# Side-chain replacements in a nanobody against bacterial single-stranded DNA-binding protein

The target is a bacterial single-stranded DNA-binding protein, which coats exposed DNA during replication and repair. The modelled site is a largely hydrophobic strand surface with charged edges, bordered by a helix and loops.

Target sequence: MAGSVNKVILIGHLGRDPETRTTGAGSRVVIFSLATSESWRDRDSGERRQRTEWHNVVVYNEPLGKIAEQYLRKGSLCYLEGQLATRSYTDKDGVERKVTEILLKAFRGELALLDRAERSAPDESDYGRESSRPAHDDRRMSMGDTPRAPTSQQIDDDIPF

Starting nanobody (VHH) sequence: EVQLVESGGGLVQPGGSLRLSCAASGFTISDFTMSWVRQAPGKGLEWIGVIRRDGSVIYNPSLKSLVTISRDNSKNTLYLQMNSLRAEDTATYYCARLPSISGGEKVSGLYIWGQGTTVTVSS

All structures here, and every gain, loss or tie, are computed estimates rather than measurements. Numbering is sequential along each chain and follows no antibody scheme. Each design makes replacements in the template, the best binder so far, and is compared with it.

## The CDR loops and the edges of the site

The first design makes p.Lys106Asn in CDR3, where the lysine has no stable target contact. It comes out level with the template and is not kept. The asparagine also finds no partner, which probably explains the tie.

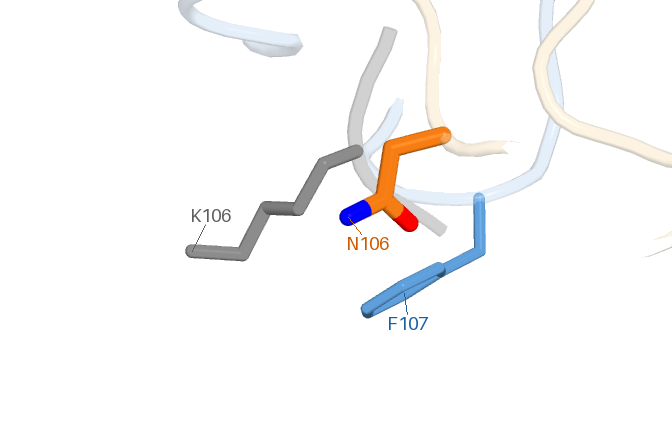
Replacement p.Lys106Asn, with the old binder overlaid on the new pose, shows the old side chain in gray, the new in orange and target Phe107 in blue. Only one of the repeated predictions is pictured each time, with dashes for its possible hydrogen bonds; a bond that most other predictions lack is treated as absent in the text.

The next design combines p.Asp31Ser, p.Lys106Ser and p.Tyr111Ala. Of the old residues, only Tyr111 engages the target, lying against its Leu113 and Leu114 and hydrogen-bonding to its backbone from Leu113 to Asp115. Predicted binding is about unchanged, and the template stays. Ala111 merely grazes target Leu113 and both serines remain free, suggesting that the tyrosine's contacts are dispensable in this combination.

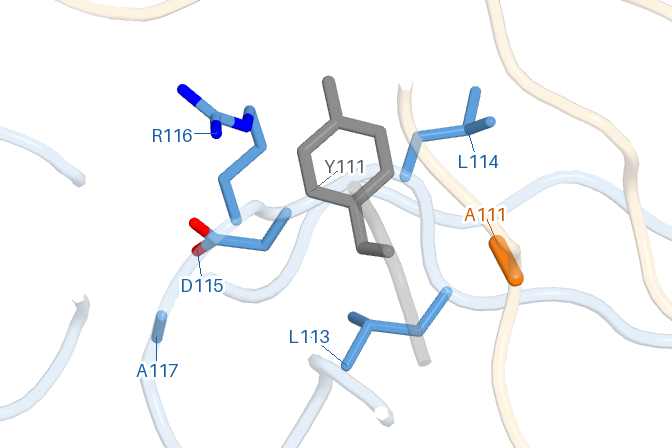
Replacement p.Tyr111Ala is shown beside target residues Leu113 to Ala117.

Another design joins p.Arg52Glu, p.Ile101Phe and p.Tyr111Leu. Besides the tyrosine, it removes Arg52, which forms a salt bridge with target Glu81 near Ile9 and Lys7, and Ile101, which rests on target Pro63 and Leu64. It comes out far behind in the prediction. No reliable pose emerges, so repulsion between the new glutamate and target Glu81 is only one possible cause.

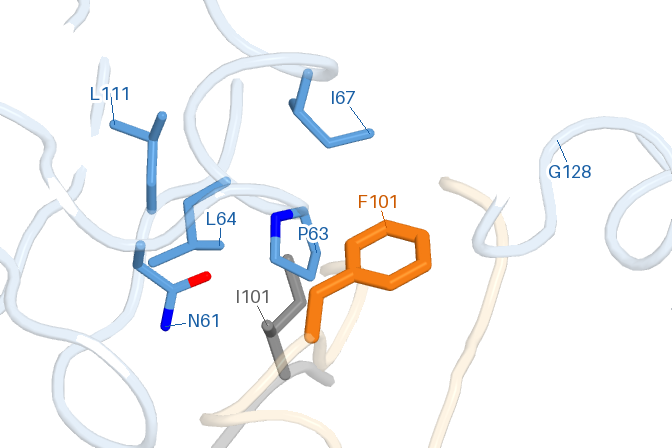
Replacement p.Ile101Phe is overlaid on the earlier pose near target Pro63, Leu64 and Ile67.

Alone, p.Arg52Lys changes the CDR2 arginine that meets target Glu81 and Ile9. The result is expected to be a weaker binder. Lysine keeps the salt bridge but trades target Ile9 for Tyr79, which binder Leu98 leaves. Charge alone seems insufficient, and arginine's reach and flat head group may matter.

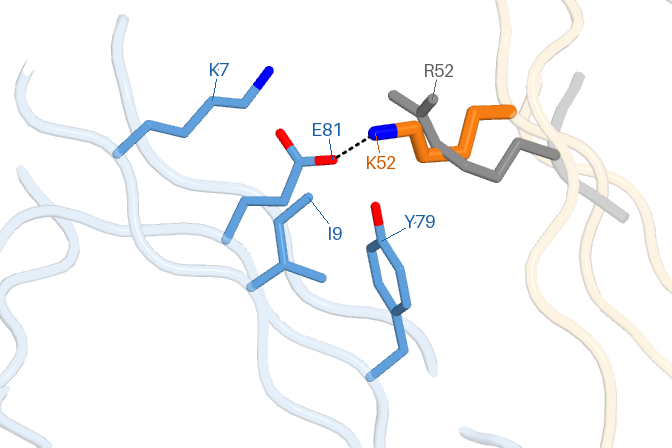
Replacement p.Arg52Lys appears among target Lys7, Ile9, Tyr79 and Glu81.

## CDR3 beside the target helix

Replacements p.Ile101Leu, p.Gly104Ser and p.Lys106Asn come together. Ile101 contacts target Pro63 and Leu64, Gly104 brushes target Phe107, and Lys106 is free. The prediction is a tie, leaving the template in place. Leu101 keeps both partners and adds target Phe107, while Ser104 and Asn106 hold nothing steadily. Exchanging similarly sized hydrophobic residues plausibly changes little.

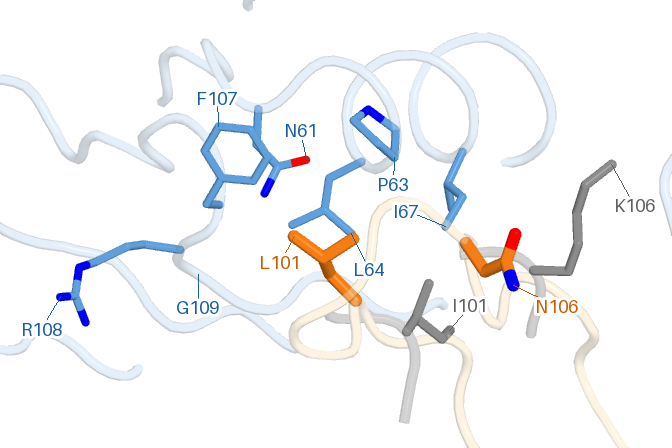
Replacements p.Ile101Leu and p.Lys106Asn are shown with target Pro63, Leu64 and Phe107.

With p.Ile101Ala, the side chain against target Pro63 and Leu64 shrinks to a methyl group. This design comes out ahead in the prediction and becomes the template. Ala101 retains target Leu64, and binder Leu98 leaves target Tyr79 as the pose adjusts. A small residue may let the loop settle more comfortably despite the lost contacts.

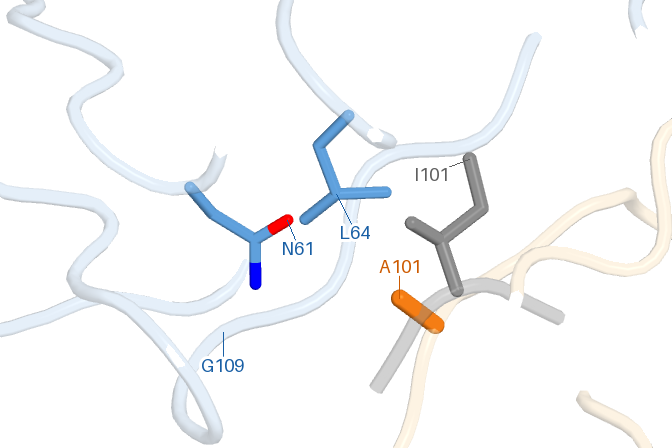
Replacement p.Ile101Ala appears near target Asn61, Leu64 and Gly109, with the old binder overlaid on the new pose.

Next, p.Glu105Val replaces a glutamate that skims target Phe107. It is expected neither to help nor to hurt, and is not kept. Valine sits against that ring, but binder Thr33 and Arg52 lose target Tyr79 and Ile9 respectively, so gains and losses may cancel.

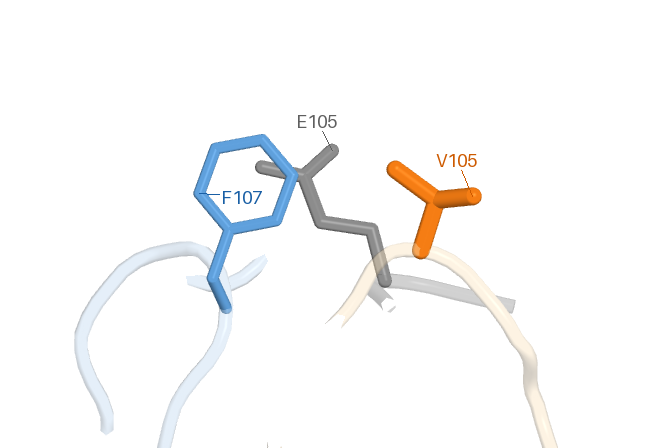
Replacement p.Glu105Val appears beside target Phe107, with the old binder overlaid on the new pose.

## The strand surface and the CDR3 backbone

One design combines p.Val50Leu, p.Arg53Leu and p.Leu98Trp. Val50 touches target Tyr79 and Leu114, Arg53 forms a salt bridge with target Glu110, and Leu98 covers target Ala112 and Leu114. A much weaker binder is expected, and its placement is uncertain. Crowding and the missing charge pair are both plausible causes, but cannot be separated.

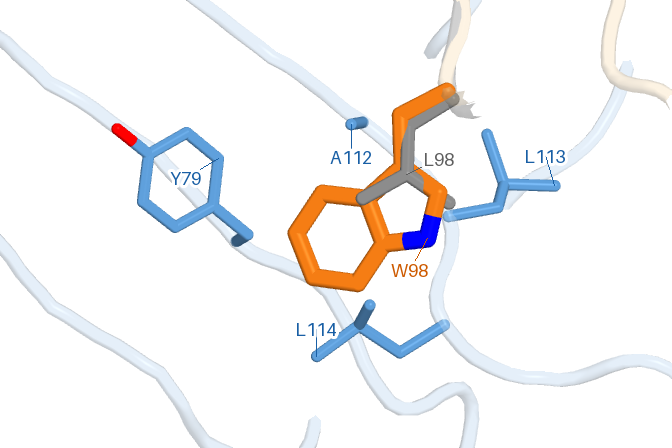
Replacement p.Leu98Trp is overlaid on the earlier pose among target Tyr79, Ala112, Leu113 and Leu114.

The following design carries p.Thr33Phe, p.Gly104Thr and p.Lys106Gly. Thr33 in CDR1 rests on target Tyr79, Gly104 grazes target Phe107, and Lys106 lacks a partner. Together they are expected to help, and all three enter the template. Phe33 spans target Tyr79, Glu110 and Ala112, while Thr104 and Gly106 add no contacts. Binder Arg52 gains a hydrogen bond to target Tyr79, and binder Pro99 a backbone bond to target Leu113. The ring's broader coverage may contribute, although no design isolates it.

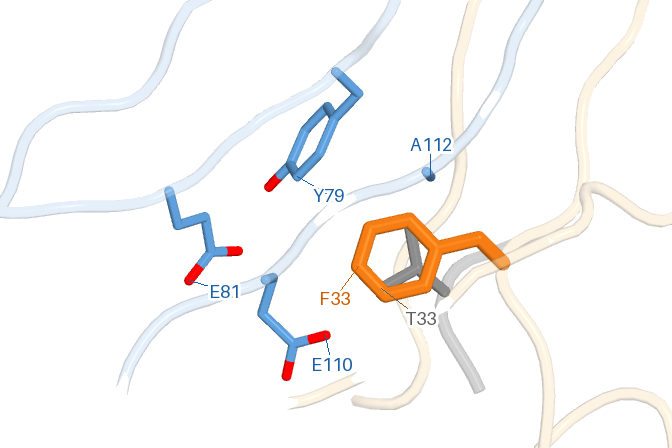
Replacement p.Thr33Phe is shown with target Tyr79, Glu81, Glu110 and Ala112.

Replacement p.Ala101Pro alters a residue that now touches target Leu64 and shares a backbone hydrogen bond with target Leu111. The prediction puts it far behind. Proline loses both interactions and only brushes target Glu110. Its rigid ring and missing amide hydrogen probably prevent the backbone pairing.

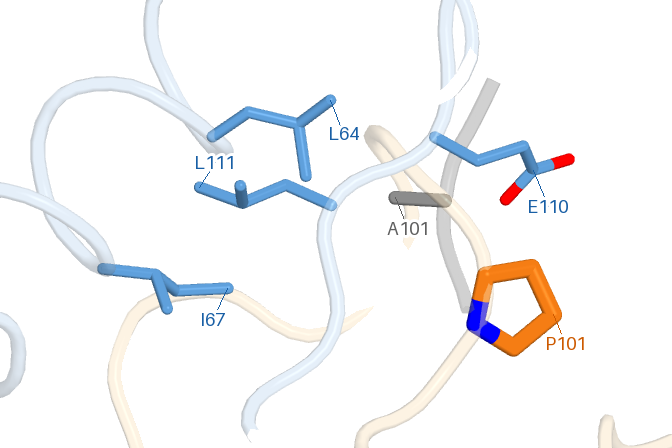
Replacement p.Ala101Pro appears among target Leu64, Ile67, Glu110 and Leu111.

At the same position, p.Ala101Val replaces the alanine that meets target Leu64 and Leu111. This is expected to hurt. Valine preserves both interactions and reaches target Ile67, but binder Ile58 loses target Ile11. The branched side chain may nudge the binder out of its preferred seat.

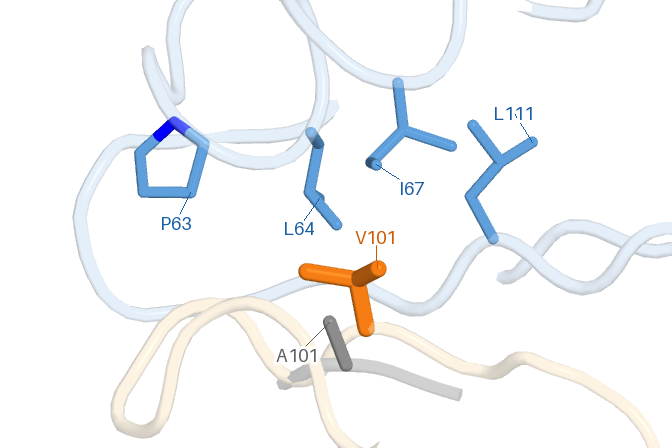
Replacement p.Ala101Val is shown with target Pro63, Leu64, Ile67 and Leu111.

With p.Phe33Trp, the ring over target Tyr79, Glu110 and Ala112 grows. The design is expected to be a much weaker binder. Tryptophan keeps those partners, yet binder Arg52, Ile58 and Tyr111 each lose an interaction. The larger ring possibly fits only by displacing the surrounding interface.

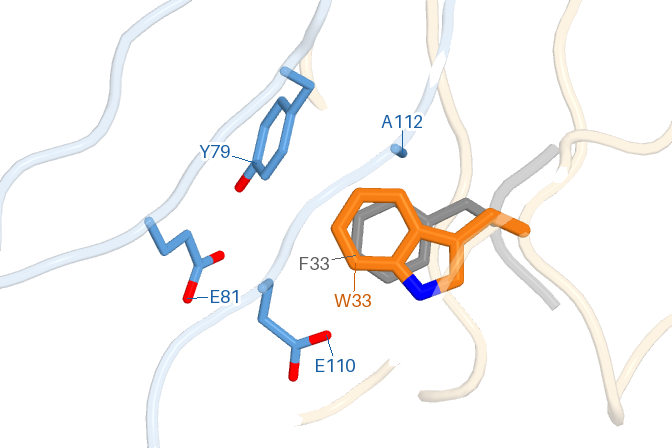
Replacement p.Phe33Trp appears beside target Tyr79, Glu81, Glu110 and Ala112.

## The CDR3 flanks and CDR2

Replacements p.Pro99Lys, p.Ser102Tyr and p.Ser108Leu form one design. Pro99 lies against target Leu113 and bonds to its backbone, Ser102 skims target Leu64, Gly109 and Glu110, and Ser108 is free. This combination comes out behind in the prediction. Tyr102 gains packing with target Arg108 and Glu110, and Leu108 stays free, but Lys99 makes only glancing contacts. Losing the backbone bond may outweigh the gain, though the individual effects are unresolved.

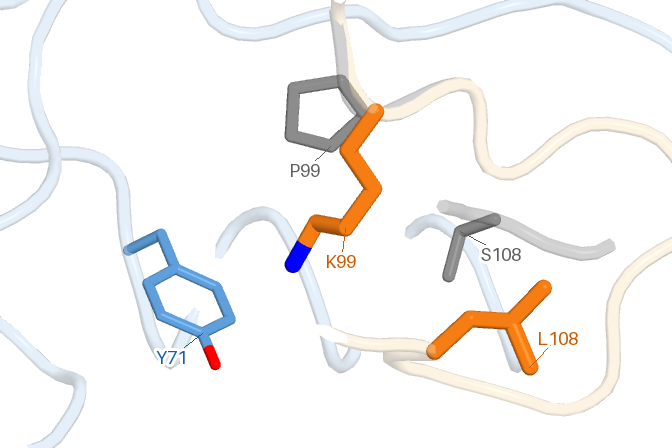
Replacements p.Pro99Lys and p.Ser108Leu appear with target Tyr71, the old binder overlaid on the new pose.

Next, p.Gly106Tyr places a ring where glycine has no lasting contact. Predicted binding stays about the same, as does the template. Tyrosine reaches target Ile67 while binder Ile58 loses target Ile11, perhaps an even trade.

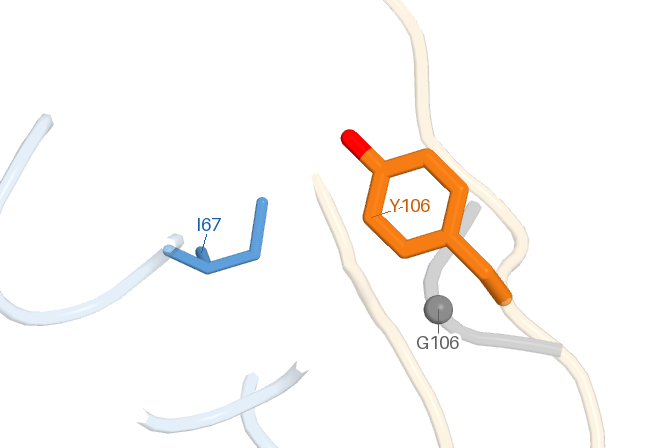
Replacement p.Gly106Tyr appears beside target Ile67, with the old binder overlaid on the new pose.

Another design combines p.Arg52Leu, p.Gly103Lys and p.Thr104Phe. Arg52 bonds to target Tyr79 and Glu81, Gly103 pairs with the backbone of target Gly109, and Thr104 grazes target Phe107. The set is expected to hurt. Leu52 still touches target Tyr79 but supplies neither polar bond, and Lys103 and Phe104 have no stable partners. The lost polar interactions are a likely cause, with no single replacement clearly responsible.

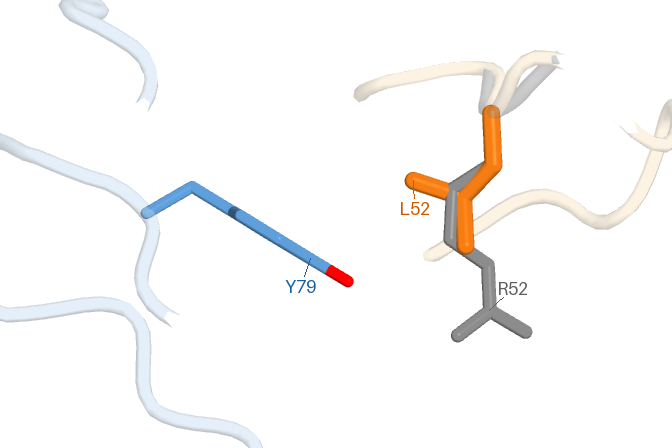
Replacement p.Arg52Leu appears beside target Tyr79, with the old binder overlaid on the new pose.

Replacement p.Pro99Leu changes the proline that rests on target Leu113 and bonds to its backbone. It comes out ahead in the prediction and joins the template. Leucine keeps the backbone bond and meets target Tyr71, while binder Trp47 and Thr104 settle against target Leu114 and Phe107 respectively. A longer nonpolar side chain seems to reach the helix without disturbing the backbone pairing.

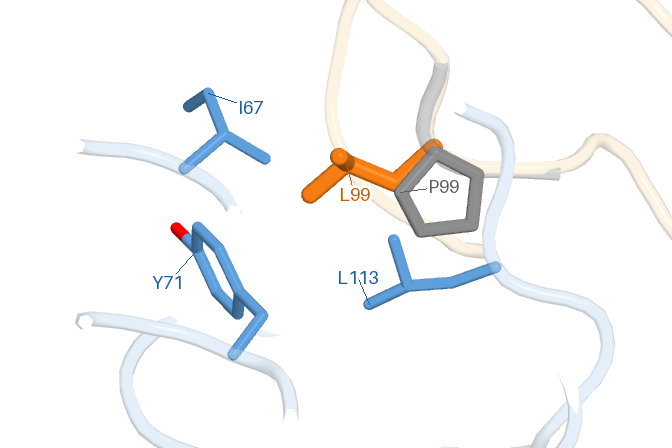
Replacement p.Pro99Leu appears near target Ile67, Tyr71 and Leu113, with the old binder overlaid on the new pose.

## The whole interface

The best design carries p.Thr33Phe, p.Pro99Leu, p.Ile101Ala, p.Gly104Thr and p.Lys106Gly. It comes out far ahead of the starting nanobody in the prediction, with a confidently modelled interface.

Final sequence: EVQLVESGGGLVQPGGSLRLSCAASGFTISDFFMSWVRQAPGKGLEWIGVIRRDGSVIYNPSLKSLVTISRDNSKNTLYLQMNSLRAEDTATYYCARLLSASGTEGVSGLYIWGQGTTVTVSS

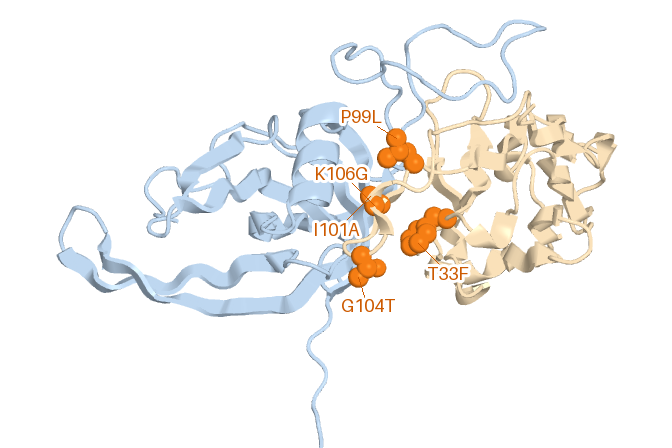
The final complex shows the target in pale blue, the binder in pale orange and side chains that differ from the start as orange spheres.

The predictions favor closely sized hydrophobic residues over the target's strands: phenylalanine at binder position 33, with Trp47, Val50 and Leu98 retained around target Leu114. At the acidic edge they favor binder Arg52 facing target Glu81. Binder Arg53 pairs with target Glu110, although it is never tested alone. In CDR3 they favor leucine at 99, alanine at 101 and a backbone able to bond with target Gly109, Leu111 and Leu113, while binder position 106 tolerates varied side chains.

They disfavor tryptophan at binder position 33, proline or larger branched residues at 101, and giving up the arginine at 52, even for lysine. Added contacts appear useful mainly when the backbone pairing and the neighboring fit are preserved.